The starting design is an 88-residue helical minibinder directed at the palmitoyl-protein thioesterase ABHD10. All structures and binding changes described here are computational predictions, not experimental observations.

Target sequence: MEPLRIFIHGLESNNQGTKAVYFRENFPGMLTPNFPGPLEDRMATLCSLLSGKGDIILVGSSFGGLMASIFAMDNEPRVKRLILLAPAINLMEFSPYRERSISTPVHIYHGRQDDVIPIEEVQRVAVRVFSNHTFHAVDDDHYLHRTFETIEWPLLLA

Starting design: GFREEIEELRRRREELLAEVRAVDPEAAFSLGSALGSFLRRRRAGASAEDEETREALSLFFAYLEDFEETHPELARRLAEIAERGRRL

This is the structural model for those sequences.
Amino acid sequence: MEPLRIFIHGLESNNQGTKAVYFRENFPGMLTPNFPGPLEDRMATLCSLLSGKGDIILVGSSFGGLMASIFAMDNEPRVKRLILLAPAINLMEFSPYRERSISTPVHIYHGRQDDVIPIEEVQRVAVRVFSNHTFHAVDDDHYLHRTFETIEWPLLLA
Amino acid sequence: GFREEIEELRRRREELLAEVRAVDPEAAFSLGSALGSFLRRRRAGASAEDEETREALSLFFAYLEDFEETHPELARRLAEIAERGRRL
């Protein structure tokens, strides 16, 4: 049984952005939906697309990382693995979740030179909420220009 | 000129964030990072319409929305800096 794979783009990106195109071109069947509007609408779209599904692998970038994290916190038994790329989990919208922990396997990639979302804030949140995580602090910026295509995606998306 | 105007906005950011830090240190850190990144990109010549420059600004406004609920006057002043930087 193949897991369901989905990529969630960032706030000012869409499903035609570089990362979304990469996943669509390299992983047939991986969902790369468009998420317009405010967080509430984006989460409603995400929940609708994943309704009734299990064994889910989510990849979220920046604001999409916030969305993926919220989904995993609210739907732990349905999520096989979570991959977060410079996630915006330091936003106050994630504050209600900081009092809980999930054991989902999580991989976080974050640039040491990320000047948009400070890596230390994300590390602090991850330690609290993701009891089974691997934090990949890399020599890169917020957009992971150097790292993104070096990630072993076939292994993480298996 | 343009660079002088951006440097003025960066100085205003520093001064205003000191006030924010006095009332909400966590908000000061996140608001400051995102706005700072936006202004640095503008100073370096990036267009306000550049995708990565827009991302930094949009994340700043996402952080600002929550801060506005508790400190609307400080949020308004931060928003003015951001909007000025976008229009330059």

The binder meets the target through helices 2 and 3. Helix 2 runs along the target's Asp115–Glu121 segment and reaches its Arg98. Helix 3 spans the target loops around Glu12, Asn90, Val116 and Tyr143, extending to its Met92 and Glu93. Each round makes one binder mutation in the current lead, initially the starting design.

## Round 1: p.Glu52Trp

The p.Glu52Trp mutation in helix 3 probably brings a large loss in predicted affinity. Glu52 rests against target Tyr143, hydrogen-bonds to it through the backbone, and also bonds to target His145. The variant cannot be placed reliably, possibly because the indole is too bulky for this site.

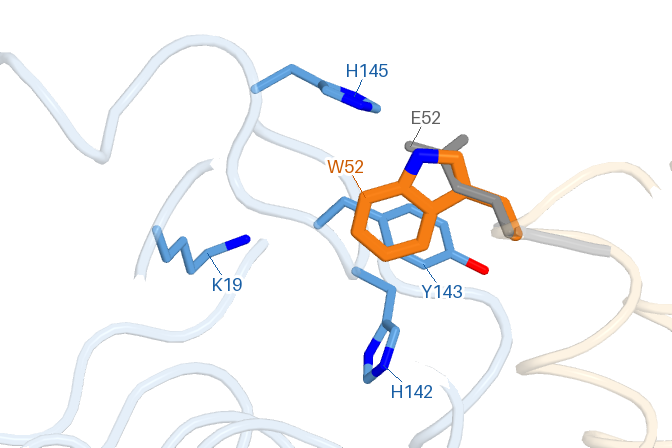
The p.Glu52Trp variant overlaid on the earlier pose, with the old side chain gray, the new one orange, and target Lys19, His142, Tyr143 and His145 blue. Here and below, any dashes link polar atoms that lie close in one sampled model; some don't hold up in repeat predictions, and the text doesn't count them.

## Round 2: p.Glu52Asp

In the model, p.Glu52Asp greatly weakens binding. Aspartate keeps the charge but is one methylene shorter, and no dependable complex emerges. Charge alone thus seems insufficient, and reach toward target His145 may matter.

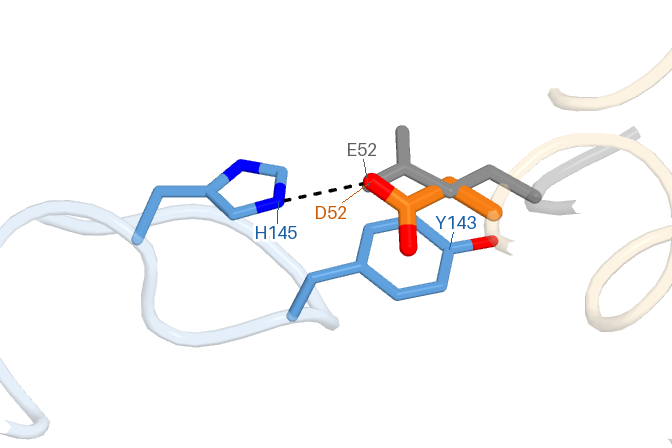
The p.Glu52Asp mutation beside target Tyr143 and His145.

## Round 3: p.Arg54Met

The p.Arg54Met variant is expected to bind far less tightly than the current lead. Arg54, on helix 3, lies against target Glu12 and forms a salt bridge with it. Methionine is long but uncharged, so losing that ion pair is a plausible cause, although the variant's pose is uncertain.

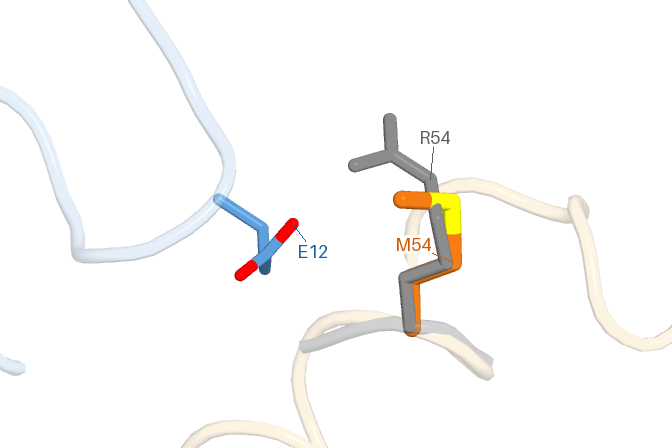
The p.Arg54Met variant overlaid on the earlier pose, with target Glu12.

## Round 4: p.Ser30Asp

The p.Ser30Asp variant is predicted to lose much of its affinity. Ser30, on helix 2, only grazes target Asn90 and Glu121. The variant has no well-defined binding mode, but a carboxylate here could be repelled by that glutamate.

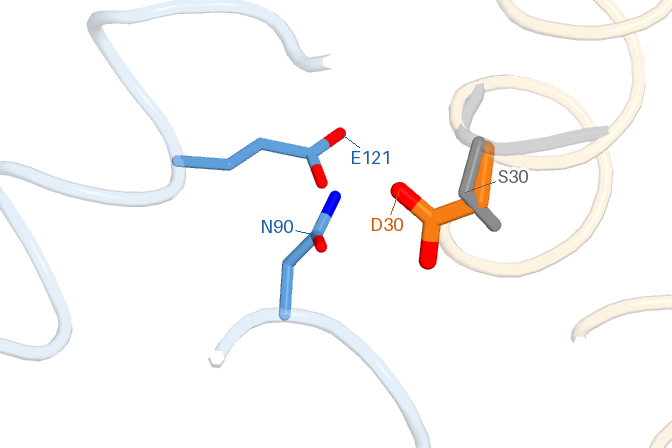
The p.Ser30Asp variant overlaid on the earlier pose, with target Asn90 and Glu121.

## Round 5: p.Glu52Gln

For p.Glu52Gln, the prediction is a large loss in affinity. Glutamine matches glutamate's length and can hydrogen-bond, yet no trustworthy pose is obtained. Together with the aspartate result, this suggests that the site at target Tyr143 and His145 needs both reach and negative charge.

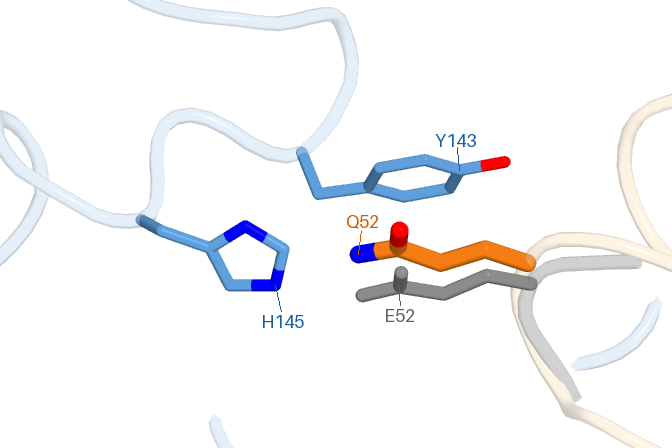
The p.Glu52Gln variant overlaid on the earlier pose, with target Tyr143 and His145.

## Round 6: p.Glu55Leu

The p.Glu55Leu mutation sharply weakens modelled binding. Glu55, on helix 3, touches target Tyr143 and hydrogen-bonds to target Ser62 and the backbone of target Glu12. A leucine side chain can form neither bond, which may be why the variant finds no convincing position. The starting design remains the current lead.

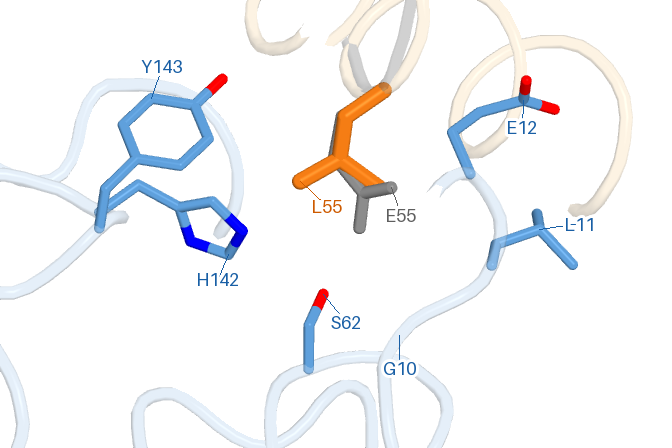
The p.Glu55Leu variant overlaid on the earlier pose, with target residues including Glu12, Ser62 and Tyr143.

## Round 7: p.Asp66Ser

According to the model, the p.Asp66Ser variant should bind far more tightly than the current lead. Asp66, on helix 3, contacts target Met92 but holds a negative charge near target Glu93. Serine keeps the contact without the charge, so relief of repulsion is the likely benefit. Binder Leu59 also gains a contact with target Leu11. This variant becomes the current lead.

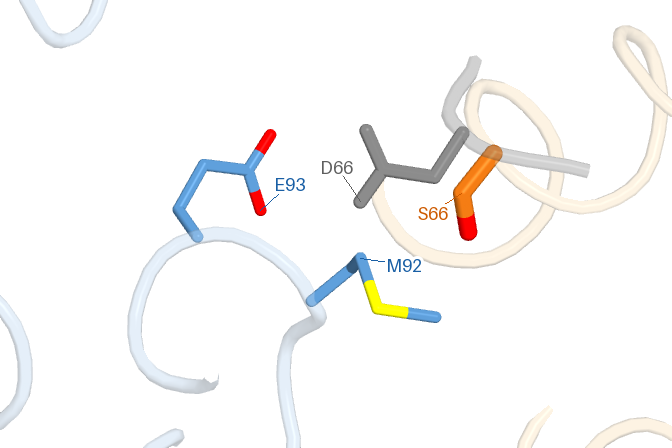
The p.Asp66Ser mutation beside target Met92 and Glu93.

## Round 8: p.Leu59Ile

The p.Leu59Ile variant is predicted to lose affinity. Leu59, on helix 3, sits in a hydrophobic patch formed by target Leu11, Val116 and Ile117. Isoleucine keeps the latter two contacts but misses Leu11, perhaps because it branches closer to the backbone. Elsewhere, binder Ser33 gains a hydrogen bond to the backbone of target Asp115, while binder Arg40 loses its packing against that residue. Leucine is retained.

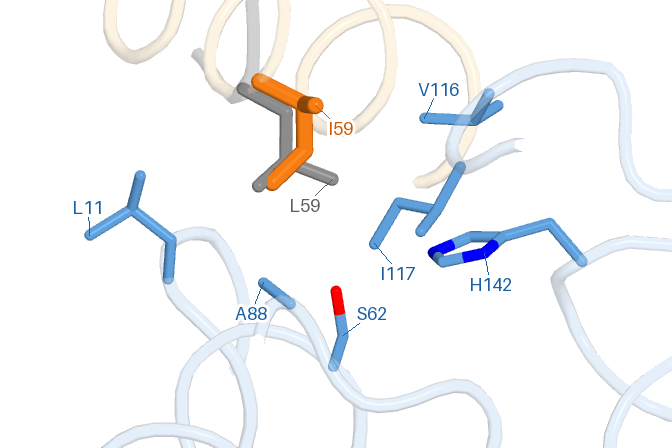
The p.Leu59Ile mutation among target residues including Leu11, Val116 and Ile117.

## Round 9: p.Glu51His

For p.Glu51His, the expected result is a large loss in affinity. In the current lead, Glu51 on helix 3 touches and hydrogen-bonds to target Ser13. Histidine lies against both Ser13 and target Glu12, and bonds to the Glu12 backbone instead. Losing the serine bond or the charge may matter, but the contacts do not explain so large an effect.

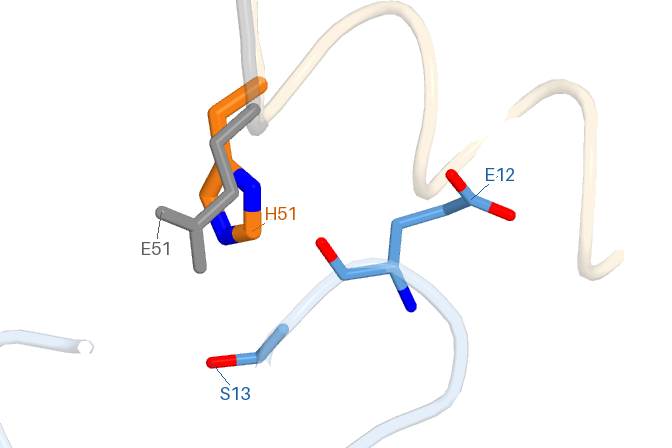
The p.Glu51His mutation beside target Glu12 and Ser13.

## Round 10: p.Glu65Arg

The p.Glu65Arg mutation strengthens predicted binding. Glu65, on helix 3, lies near the like charge of target Glu93, whereas arginine forms a salt bridge with it. Turning repulsion into attraction probably accounts for the gain. The mutation joins p.Asp66Ser in the current lead.

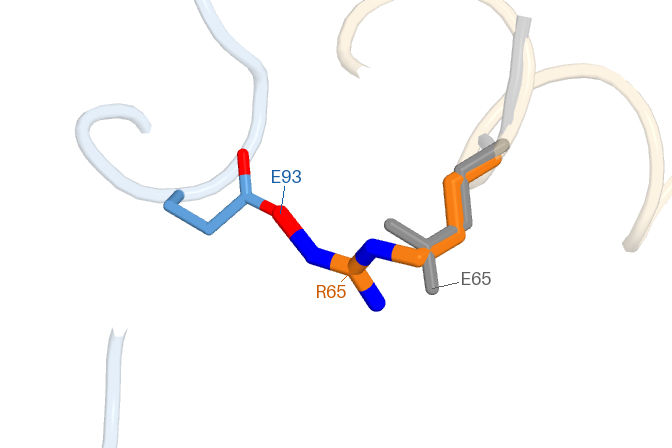
The p.Glu65Arg mutation beside target Glu93.

## Round 11: p.Val23Ala

The p.Val23Ala variant is expected to bind about as well as the current lead. Neither valine nor alanine makes a lasting target contact from this helix 1 position, consistent with the neutral result. The mutation is not carried forward.

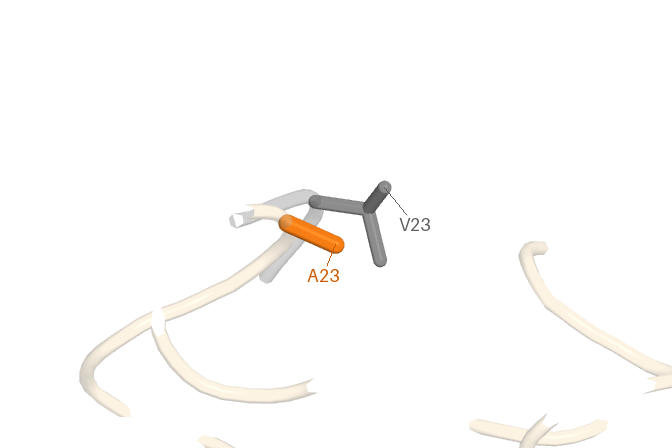
The p.Val23Ala mutation, with no target residue near enough to draw.

## Round 12: p.Ser58Arg

The p.Ser58Arg variant is predicted to lose a great deal of affinity. Ser58, on helix 3, fits against target Leu11 and Glu12 and hydrogen-bonds to the latter. Arginine touches both and replaces the hydrogen bond with a salt bridge, but also approaches the target's Arg42. That repulsion, perhaps with the added bulk, appears to outweigh the new ion pair.

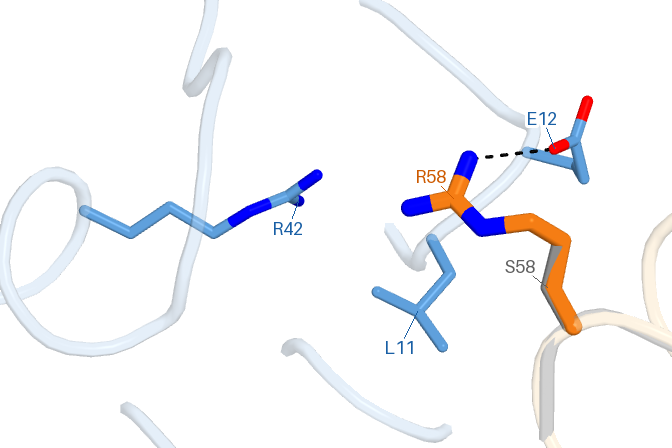
The p.Ser58Arg mutation beside target Leu11, Glu12 and Arg42.

## Round 13: p.Leu59Pro

For p.Leu59Pro, the model indicates a severe loss in affinity. No reliable complex is obtained. Proline lacks the amide hydrogen needed within a helix, so it may distort helix 3 as well as give up leucine's fit against target Leu11, Val116 and Ile117.

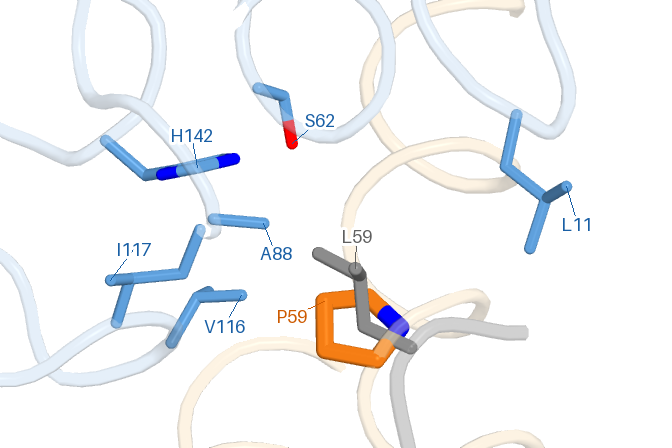
The p.Leu59Pro mutation with target residues including Leu11, Val116 and Ile117.

## Round 14: p.Glu55His

The p.Glu55His mutation greatly weakens computed binding. Histidine keeps the contact with target Tyr143 and the bond to target Ser62. It trades the bond to the target's Glu12 backbone for bonds to its Leu11 backbone and His142. These contacts do not by themselves explain the loss. Since leucine also fares badly, the site may specifically favor a carboxylate.

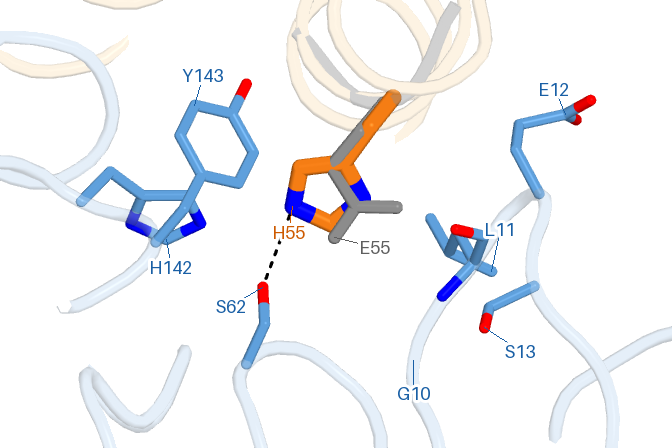
The p.Glu55His mutation among target residues including Leu11, Glu12, Ser62, His142 and Tyr143.

## Round 15: p.Leu59Lys

The p.Leu59Lys variant should, by prediction, bind far less tightly than the current lead. Its placement is unresolved, but burying a charge among target Leu11, Val116 and Ile117 would probably be costly. Isoleucine, proline and lysine all point to a preference for leucine's shape and nonpolar character.

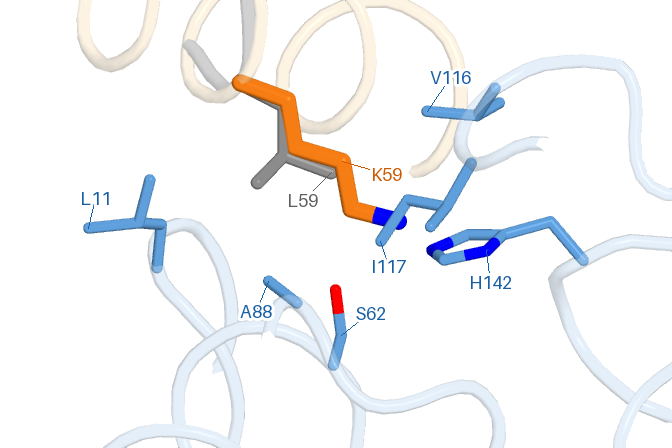
The p.Leu59Lys variant overlaid on the earlier pose, with target residues including Leu11, Val116 and Ile117.

## Round 16: p.Ser37Arg

The p.Ser37Arg variant is expected to lose much of its affinity. Ser37, on helix 2, hydrogen-bonds to target Asp115 and nestles against it and target Val116. Arginine could in principle pair with the aspartate, but the variant has no clear pose, suggesting too little room for a long side chain.

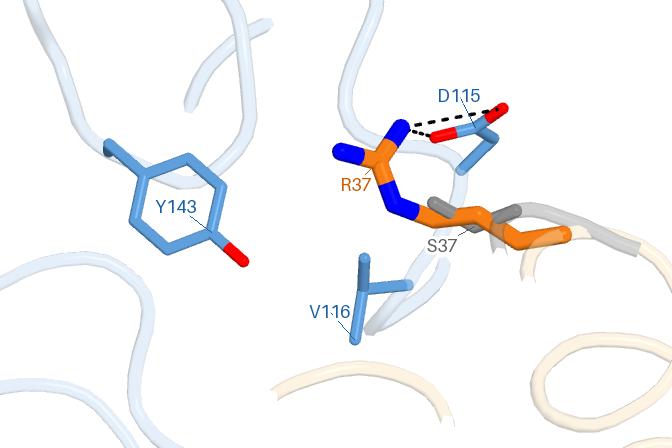
The p.Ser37Arg mutation beside target Asp115, Val116 and Tyr143.

## Round 17: p.Val20Ala

For p.Val20Ala, the prediction is a gain in affinity. Neither side chain engages the target steadily from this helix 1 position. Elsewhere, binder Ser30 gains a hydrogen bond to target Asn90, binder Glu26 comes near the like charge of target Glu121, and binder Ser66 loses contact with target Met92. The helices may settle differently, but these mixed changes offer no clear explanation. The mutation is carried forward.

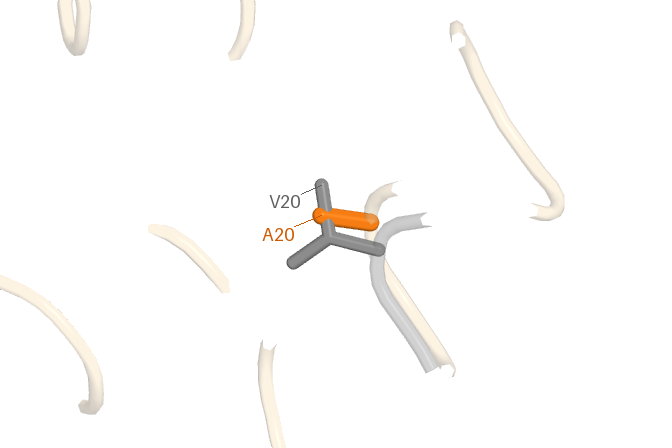
The p.Val20Ala mutation, with no target residue near enough to draw.

## The final design and the target's preferences

The best design of the series combines p.Val20Ala, p.Glu65Arg and p.Asp66Ser. Its interface is modelled with confidence, and it is predicted to bind far more tightly than the starting design.

Final design: GFREEIEELRRRREELLAEARAVDPEAAFSLGSALGSFLRRRRAGASAEDEETREALSLFFAYLRSFEETHPELARRLAEIAERGRRL

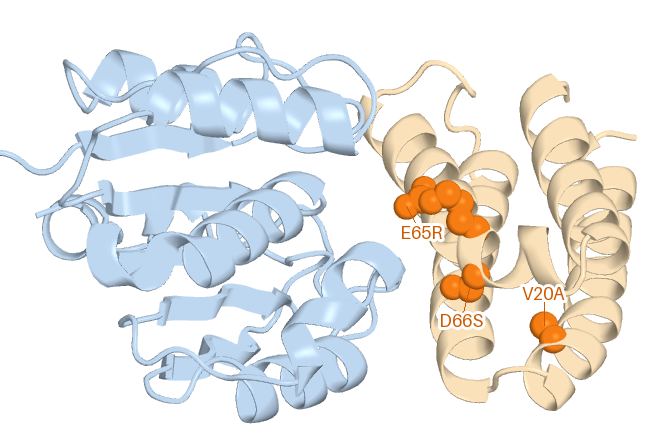
The whole final complex, with the target pale blue, the binder pale orange, and side chains that differ from the start as orange spheres.

On binder helix 3, the predictions favor glutamates at positions 51, 52 and 55, hydrogen-bonding to target Ser13, His145 and Ser62, respectively. They favor Arg54 opposite target Glu12, and Leu59 against target Leu11, Val116 and Ile117. Near target Glu93, a positive residue at binder position 65 and a small neutral one at 66 are preferred to acids. Small polar serines suit binder positions 30, 37 and 58, and alanine is preferred to valine at position 20, away from the interface.

Other modelled contacts are untested by mutation. Binder Glu26 pairs with target Arg98 and Arg124, and binder Arg40 with target Asp115. The binder's aromatic Phe29 and Tyr63 cover the regions around target Pro118 and Leu91, respectively.

The predictions argue against adding like charges near target Arg42 or Glu121, putting arginine in place of the closely fitted serines, or placing proline or lysine at the hydrophobic patch. Even conservative replacements of binder Glu52 and Leu59 are disfavored.